# Reading side-chain swaps in a nanobody against a ribonuclease domain

The target is a ribonuclease domain-containing protein from Actinomycetes, possibly just one domain of it. The binding site is mostly loops, with a few strand residues, and mixes charged and aromatic side chains.

Target sequence: PPAPLVEDTRSTSGTPAGLVGPPLPVDEFPDQVGRACGTWADLSWPVNDQAVDHPAGGGLVIRGGNQYHNYGEDLPLDGSYREYDVNPRPPGERRDAERLVRDRDTHEVWYTADHYESFRLISGGCG

Starting nanobody (VHH): QVQLQESGGGLVQPGGSLRLSCSASGSSGTFFRAGWYRQALGKQRELVANITLRGRTSYIDSVKGRFTISRDNAKNMVYLQMNSLKPEDTAVYFCNAISYLEDDDDNEQEYWGQGTQVTVSS

A model of the two together, with the target as the first chain:
């Protein structure tokens, strides 16, 4: 069968389609990523049928817990993923594009700043 | 509101070729997976081929080497090139695509076209 003709953004090695490398520890990501990791750990990474708002302090909420189905296949195919907001927001306002995606079995967490179009693995400090 | 429309079906002799096209209108997001399914008379709808946003493809065994799925993300199009057609490929072919709803909850929506008939007959 012929090879796909889509643009391959993969650099030289170790970067599957849509997954950028290298993995980085949480403190090498923007500060909000580490804060989100702490917030969701405090909430015990809830799992829901749909995304749910949770208190995030200061009258703000943070939304997450919905399944991420990995239809783009950028993450390992055997994972069991849930999506979580990075940034708290006032209730009723729209979610931004930043997400953490966590595998329920391995506790690995990926960060996306672009609403699932690319991901980077957080090598430590989140999960 | 997303609508998928197939074209390119028709009647063809065994050994012939057809190219199916699927256009999406009203798109509000990226299709992370698209594909083609088919349904022969009296049978269940079955997957034929899938393609991801990044171009990873998969096919059922009976069409490998004969069918090629491709996509043009700029035109929001998905194609199925069908070569060396056989009578058992006779079916209605449906385009399928998956993206996120604009409901702020990251729910996925699966979209289907109306289908296009492919008939392979001697």
């Amino acid at each position: 069968p012929p090879a796909p003709l889509v643009e391959d953004t993969r650099s030289t090695s170790g970067t599957p389609a849509g997954l950028v490398g290298p993995p980085l520890p949480v403190d090498e990501f923007p500060d909000q990523v580490g804060r989100a990791c702490g917030t969701w750990a405090d909430l015990s990474w809830p799992v829901n049928d749909q995304a749910v708002d949770h208190p995030a302090g200061g009258g703000l909420v943070i939304r997450g817990g919905n399944q991420y189905h990995n239809y783009g296949e950028d993450l390992p195919l055997d994972g069991s993923y849930r999506e979580y907001d990075v940034n708290p927001r006032p209730p009723g306002e729209r979610r931004d594009a930043e997400r953490l995606v966590r595998d329920r079995d391995t506790h690995e967490v990926w960060y996306t700043a672009d609403h699932y179009e690319s991901f980077r693995l957080i090598s430590g400090g989140c999960g | 509101q997303v609508q998928l429309q197939e074209s390119g079906g028709g009647l063809v002799q065994p050994g012939g070729s057809l190219r199916l096209s699927c256009s999406a209108s009203g798109s509000s997001g990226t299709f992370f997976r698209a594909g083609w399914y088919r349904q022969a008379l009296g049978k269940q709808r079955e997957l034929v081929a899938n393609i991801t946003l990044r171009g990873r493809t998969s096919y059922i065994d009976s069409v490998k080497g004969r069918f090629t799925i491709s996509r043009d993300n700029a035109k929001n199009m998905v194609y199925l090139q069908m070569n060396s057609l056989k009578p058992e490929d006779t079916a209605v072919y449906f385009c399928n695509a998956i993206s996120y709803l604009e409901d702020d909850d990251d729910n996925e929506q699966e979209y289907w076209g109306q289908g296009t008939q492919v008939t392979v007959s001697s």

Residues are numbered sequentially along each chain, without an antibody numbering scheme. Every structure and effect described here comes from computer prediction, not measurement. Each candidate carries swaps made to the template, the best binder so far, and is compared with it.

## Candidate 1

Q: Is predicted binding increased, decreased or unchanged by F32M/E102L/D104E?

A: Increased, and this becomes the template. In CDR3, L102 rests against target H115, where glutamate had no lasting contact. The longer E104 reaches target R63 and R89 with salt bridges. In CDR1, M32 keeps target Y71 but lets go of Y116. The binder also repositions, so no single swap can take the credit.

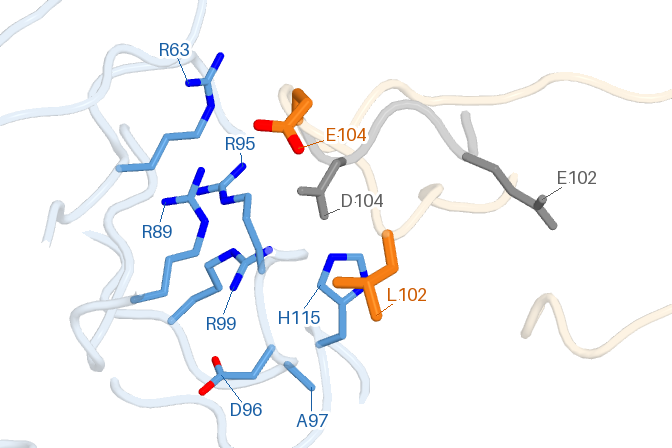
D104E and E102L near target R63, R89 and H115, with old side chains gray, new ones orange and target residues blue. These views use one predicted model apiece and draw its polar contacts as dashes; the description keeps to bonds found in a majority of the models.

## Candidate 2

Q: Predicted gain, loss or no change from Y100L/D105L?

A: Loss. In CDR3, L100 still meets target Y68 and Y116, but lacks tyrosine's contact with Y71 and its hydrogen bonds to the target's H69–Y71 backbone. L105 gives up a salt bridge to target R63. Either missing polar group could matter.

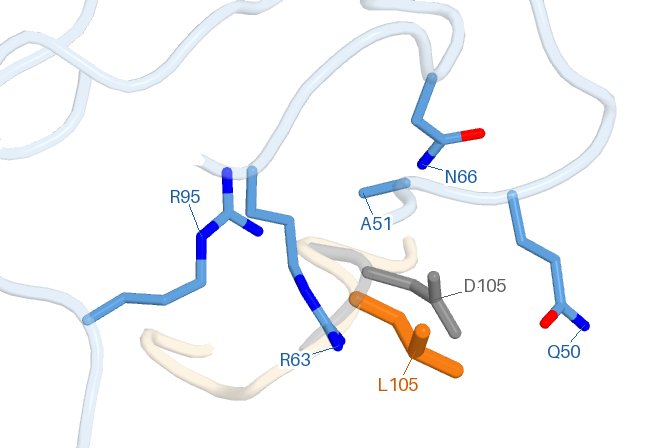
D105L near target Q50, A51, R63 and N66.

## Candidate 3

Q: After R54V/I98W/D103Y/E104Q, is the binder predicted to attach better?

A: No, far less well, and no reliable complex emerges. In the template, R54 of CDR2 hydrogen-bonds to the target's E117 backbone, I98 of CDR3 touches target Y71, and E104 pairs with target arginines. Lost bonds, lost charge or tryptophan's bulk might be responsible.

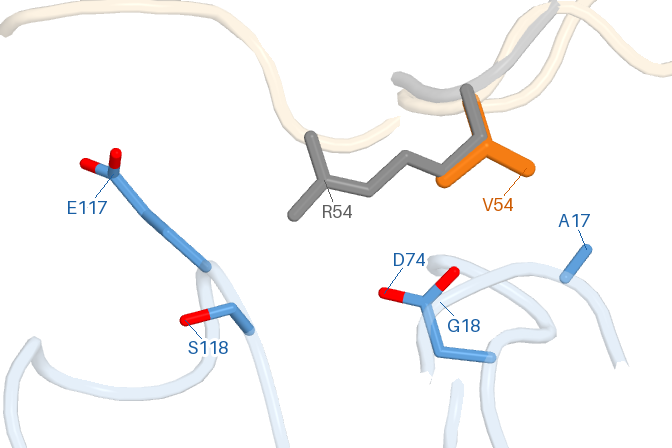
R54V laid onto the template's pose, near target A17, G18 and E117.

## Candidate 4

Q: Does R33S/R54H/I98L/Y100W strengthen predicted binding?

A: No, it gets weaker. S33 and L98 still touch target Y71, and H54 adds contact with target A17 and G18. W100 lies against target Y68, H115 and Y116 without tyrosine's backbone bonds, and L102 leaves target H115 as the binder moves. A larger ring may be no substitute for tyrosine's hydroxyl.

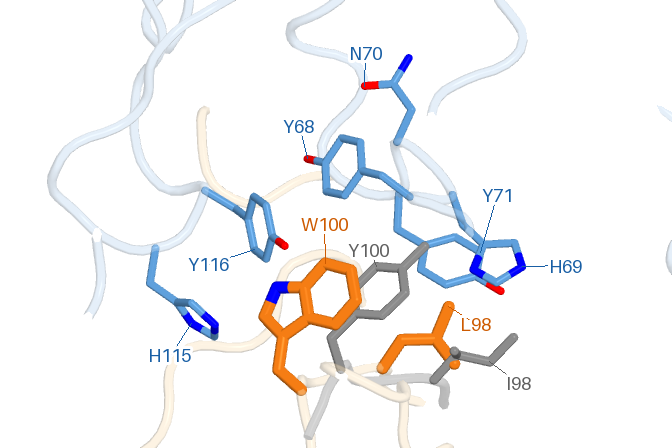
Y100W and I98L near target Y68, Y71, H115 and Y116.

## Candidate 5

Q: How does M32F/Y100E/L102H/E104Y affect predicted binding?

A: It decreases sharply, leaving no trustworthy pose. E100 puts a charge where a ring lay among target tyrosines, and Y104 removes an acid that paired with target arginines. Both are plausible causes, though unproven.

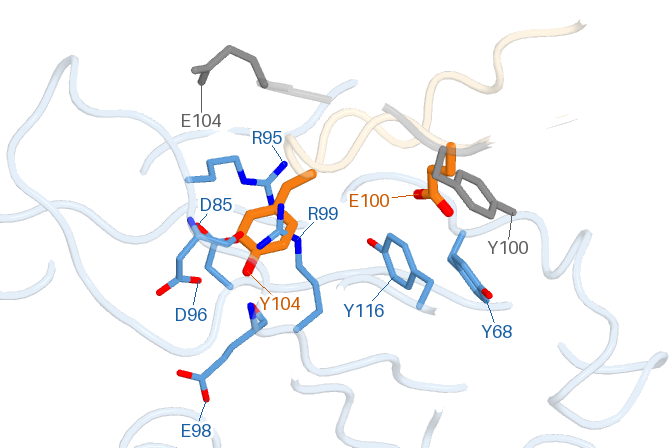
E104Y and Y100E laid onto the template's pose, near target Y68, R95 and Y116.

## Candidate 6

Q: Gain, loss or no change in predicted binding from R54H?

A: Gain, and it is carried forward. H54 keeps the hydrogen bond to the target's E117 backbone, adds one to that of P16, and settles against A17 and G18. The compact ring seems to suit this loop better than flexible arginine, even though binder E104 loses its bridge to target R89.

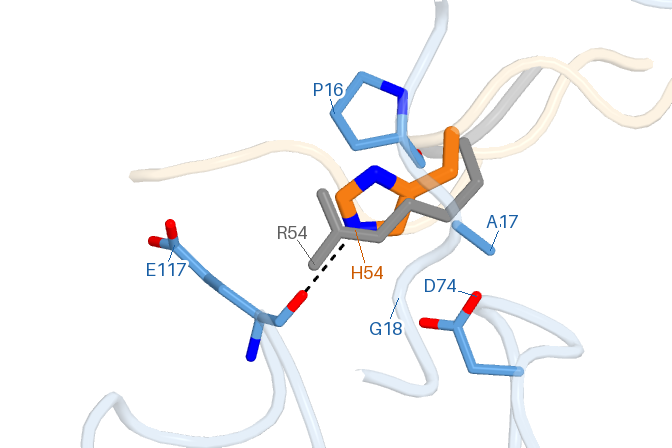
R54H near target P16, A17, G18 and E117, with the old binder laid onto the new pose.

## Candidate 7

Q: Is the binder expected to attach better after T30P/R56I/S99Q/E108A?

A: Yes, giving a new template. P30 in CDR1 stays against target E117 without threonine's hydrogen bond. I56 in CDR2 stays against target E73 without arginine's salt bridge. A108 still touches target Y71, and Q99 makes no stable contact. Those polar bonds appear dispensable, but the contacts do not explain the gain.

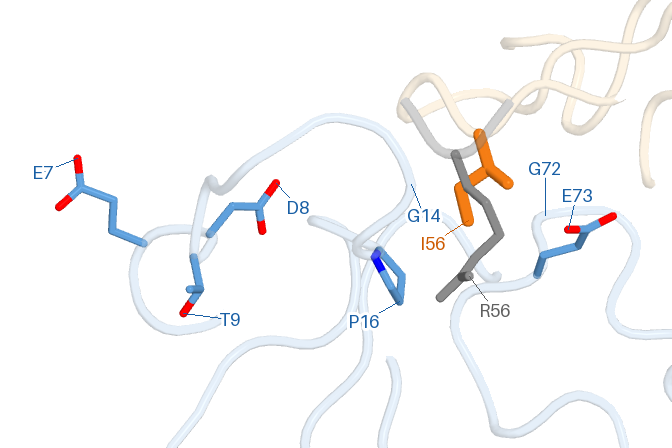
R56I near target P16, G72 and E73.

## Candidate 8

Q: Does I56L/L101F/L102T/D103Y strengthen modelled binding?

A: No, it gets much weaker. L56 only grazes target E73, T102 only grazes target H115, and F101 finds no partner. Y103 reaches target H115 and R99, but the binder shifts and E104 loses its bridge to target R63. The cost probably reflects several loosened contacts.

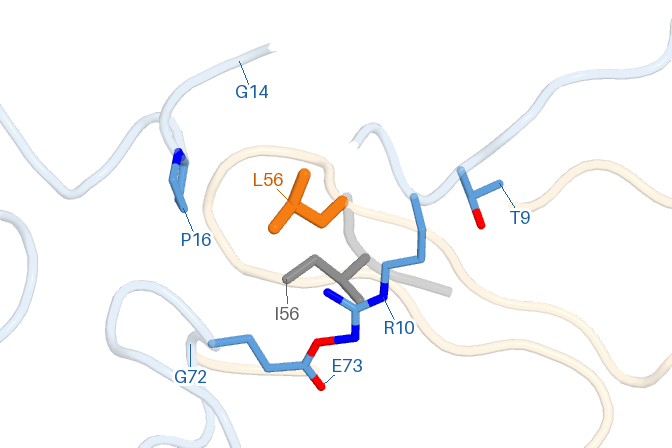
I56L near target T9, R10 and E73.

## Candidate 9

Q: Is predicted binding increased, decreased or unchanged by G29S/Q109E?

A: Essentially unchanged, so the template stays. Neither position, in CDR1 and CDR3 respectively, holds on to the target before or after, which likely explains the indifference.

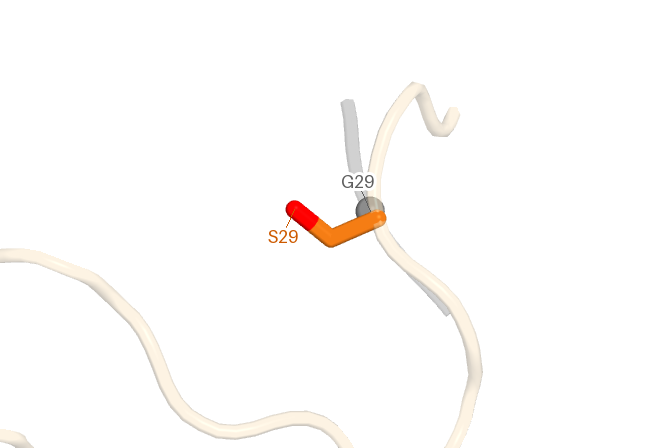
G29S, with no target residue close enough to draw.

## Candidate 10

Q: Predicted gain, loss or no change from P30S/L102P/D105N?

A: Loss. S30 hydrogen-bonds to target E117, and P102 still touches target H115. N105 keeps its bonds to target A51 and N66 but cannot form a salt bridge with R63. Binder D103 and D106 both lose bonds to target R95, perhaps because proline constrains CDR3.

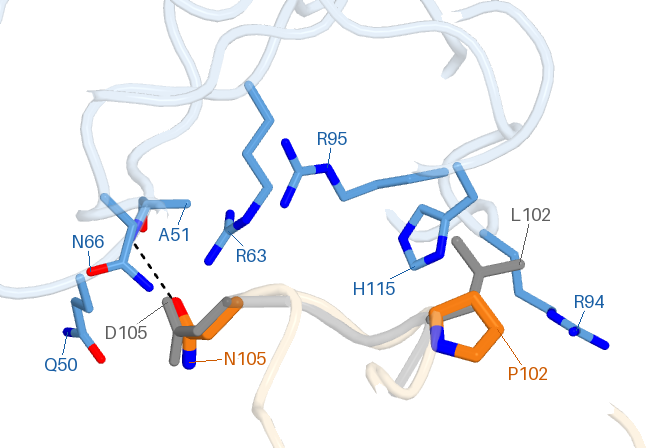
D105N and L102P near target R63, N66, R95 and H115.

## Candidate 11

Q: After L53I/I98P, is the binder predicted to attach better?

A: No, far less well. In CDR2, I53 loses leucine's contact with target E117, and binder P30 loses that contact too. P98 still meets target Y71, but D103 and D106 lose bonds to target R95. Proline may distort the base of CDR3, though the two swaps cannot be separated.

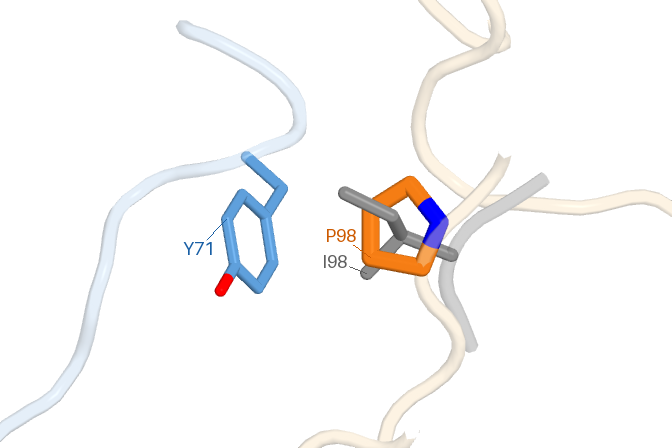
I98P beside target Y71.

## Candidate 12

Q: Does P30Y/L53P/Y100I/E104Y strengthen predicted binding?

A: No, it gets weaker. Y30 keeps contact with target E117, while P53 drops it. I100 stays among the target's rings but forfeits tyrosine's backbone bonds. Y104 trades salt bridges to target R63 and R89 for side-chain packing and bonds to the target's G92 and E93 backbone, apparently too little compensation.

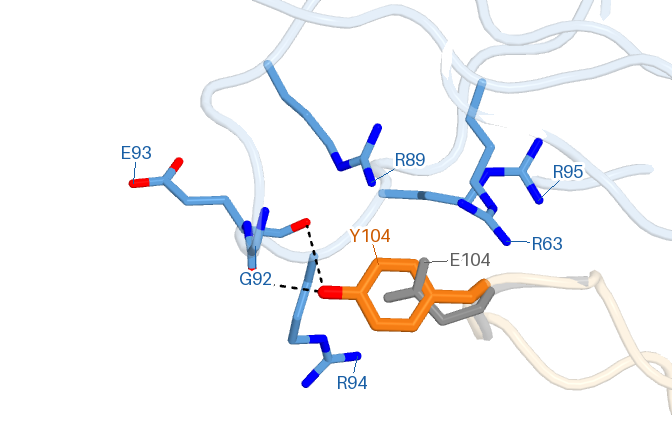
E104Y near target R63, R89, G92, E93 and R95.

## Candidate 13

Q: What is the predicted effect of R33L/N107K on binding?

A: It increases, and both swaps join the template. In CDR1, L33 keeps nonpolar contact with target Y71 while giving up arginine's bond to that residue's backbone and its salt bridge to target E73. K107 has no lasting partner. The binder resettles, with new salt bridges from D103 to target R94 and from D105 to target R95, so the benefit may be indirect.

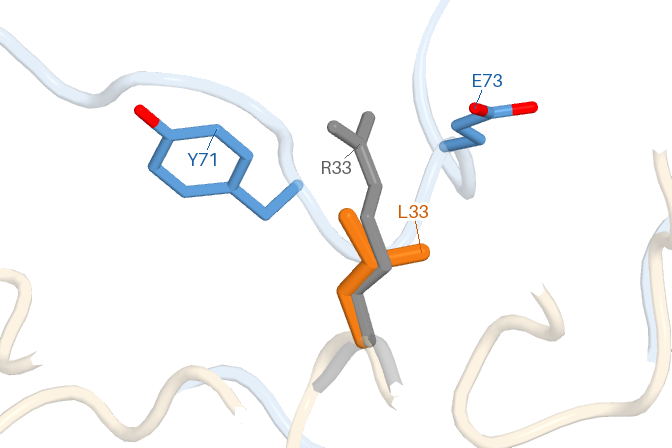
R33L near target Y71 and E73.

## Candidate 14

Q: Gain, loss or no change in modelled binding from L102I?

A: No real change, and leucine stays. I102 keeps target H115 and also touches target D96 and A97. Either hydrophobic shape seems to serve, and extra contact need not bring improvement.

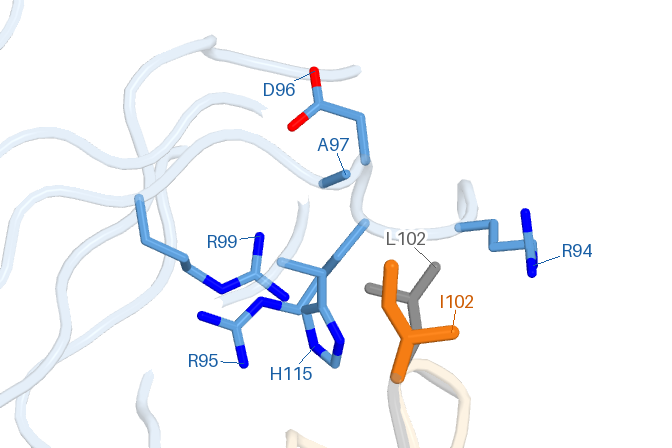
L102I near target D96, A97 and H115.

## Candidate 15

Q: Is the binder expected to attach better after T57L/Y59D/D103N?

A: No, less well. Positions 57 and 59 in CDR2 have little or no target contact either way. N103 loses the salt bridge to target R94, and D105 loses its bridge to target R95 as the binder moves. The missing charge is the likeliest cause.

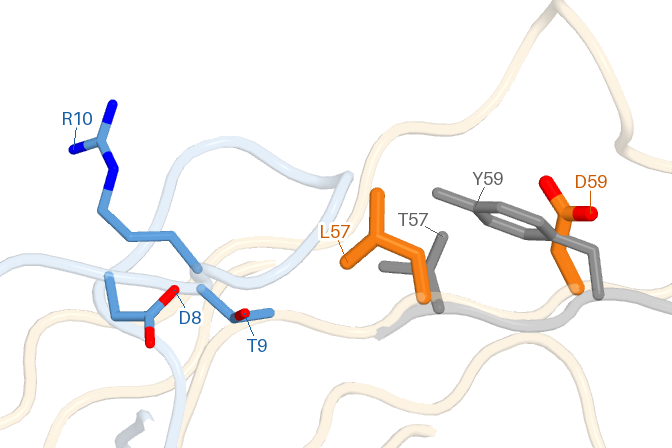
T57L and Y59D near target D8, T9 and R10.

## Candidate 16

Q: Does D103T strengthen predicted binding?

A: No, it gets weaker. Neutral threonine loses the salt bridge to target R94 and only brushes target R95. Binder Y100 regains a bond to the target's H69 backbone, without rescuing the result. This lone swap supports the inference that position 103 needs its negative charge.

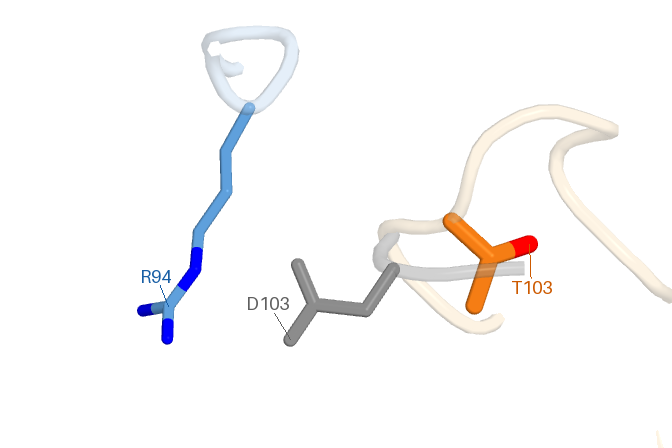
D103T beside target R94.

## Candidate 17

Q: Is predicted binding increased, decreased or unchanged by P30S/L33S/D105N?

A: About unchanged, so the template stands. S30 hydrogen-bonds to target E117, while S33 scarcely reaches target Y71. N105 exchanges salt bridges with target R63 and R95 for contacts with Q50, A51 and N66. In the adjusted pose, binder D103 loses its bridge to target R94, but new backbone bonds from D103, E104 and Y100 may compensate. P30S/D105N also appeared in candidate 10, which casts suspicion on L102P there, although the templates differ.

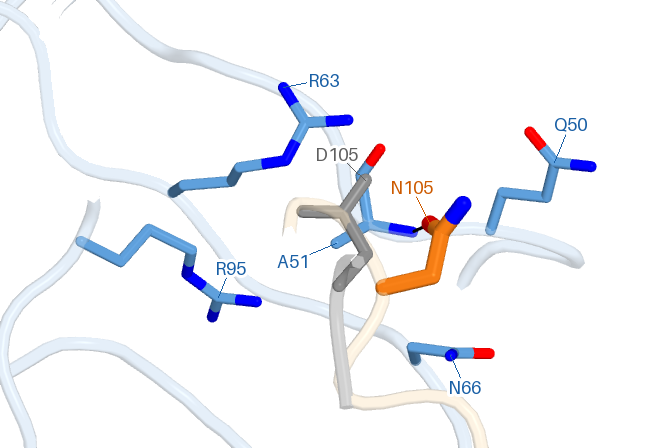
D105N near target Q50, A51, R63, N66 and R95.

## What this target wants

The best design is candidate 13, which has a confidently modelled interface and is predicted to bind far better than the start. It carries T30P/F32M/R33L/R54H/R56I/S99Q/E102L/D104E/N107K/E108A.

Final nanobody: QVQLQESGGGLVQPGGSLRLSCSASGSSGPFMLAGWYRQALGKQRELVANITLHGITSYIDSVKGRFTISRDNAKNMVYLQMNSLKPEDTAVYFCNAIQYLLDEDDKAQEYWGQGTQVTVSS

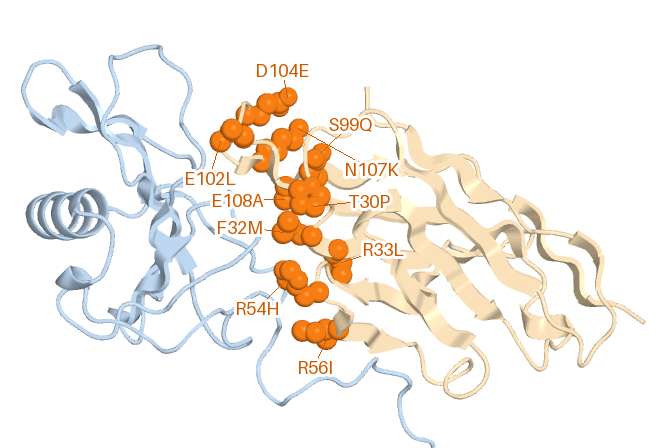
The whole final complex, with the target pale blue, the binder pale orange and side chains that differ from the start as orange spheres.

The predictions favor nonpolar side chains around target Y71, supplied by binder M32, L33, I98 and A108. They favor tyrosine at binder position 100, where it both nestles among target rings and hydrogen-bonds to backbone. Every candidate replacing it fares worse, though each also carries other swaps. At binder position 102, leucine or isoleucine suits target H115.

In CDR2, the predictions favor histidine at 54 against target A17, G18 and E117, a preference backed by a single swap. L53 beside target E117 and I56 beside target E73 have less direct support.

Facing the target's arginines, the predictions favor an acidic CDR3, most clearly D103 near target R94. Binder D105 pairs with target R63 and R95, but asparagine can be tolerated there. Binder D106 engages target R99, H115 and Y116 despite the like charge of nearby E83, and is never varied.

The changes to avoid, by these predictions, are neutralizing binder position 103 and, more tentatively, replacing Y100 or L53 or putting proline at 98 or 102.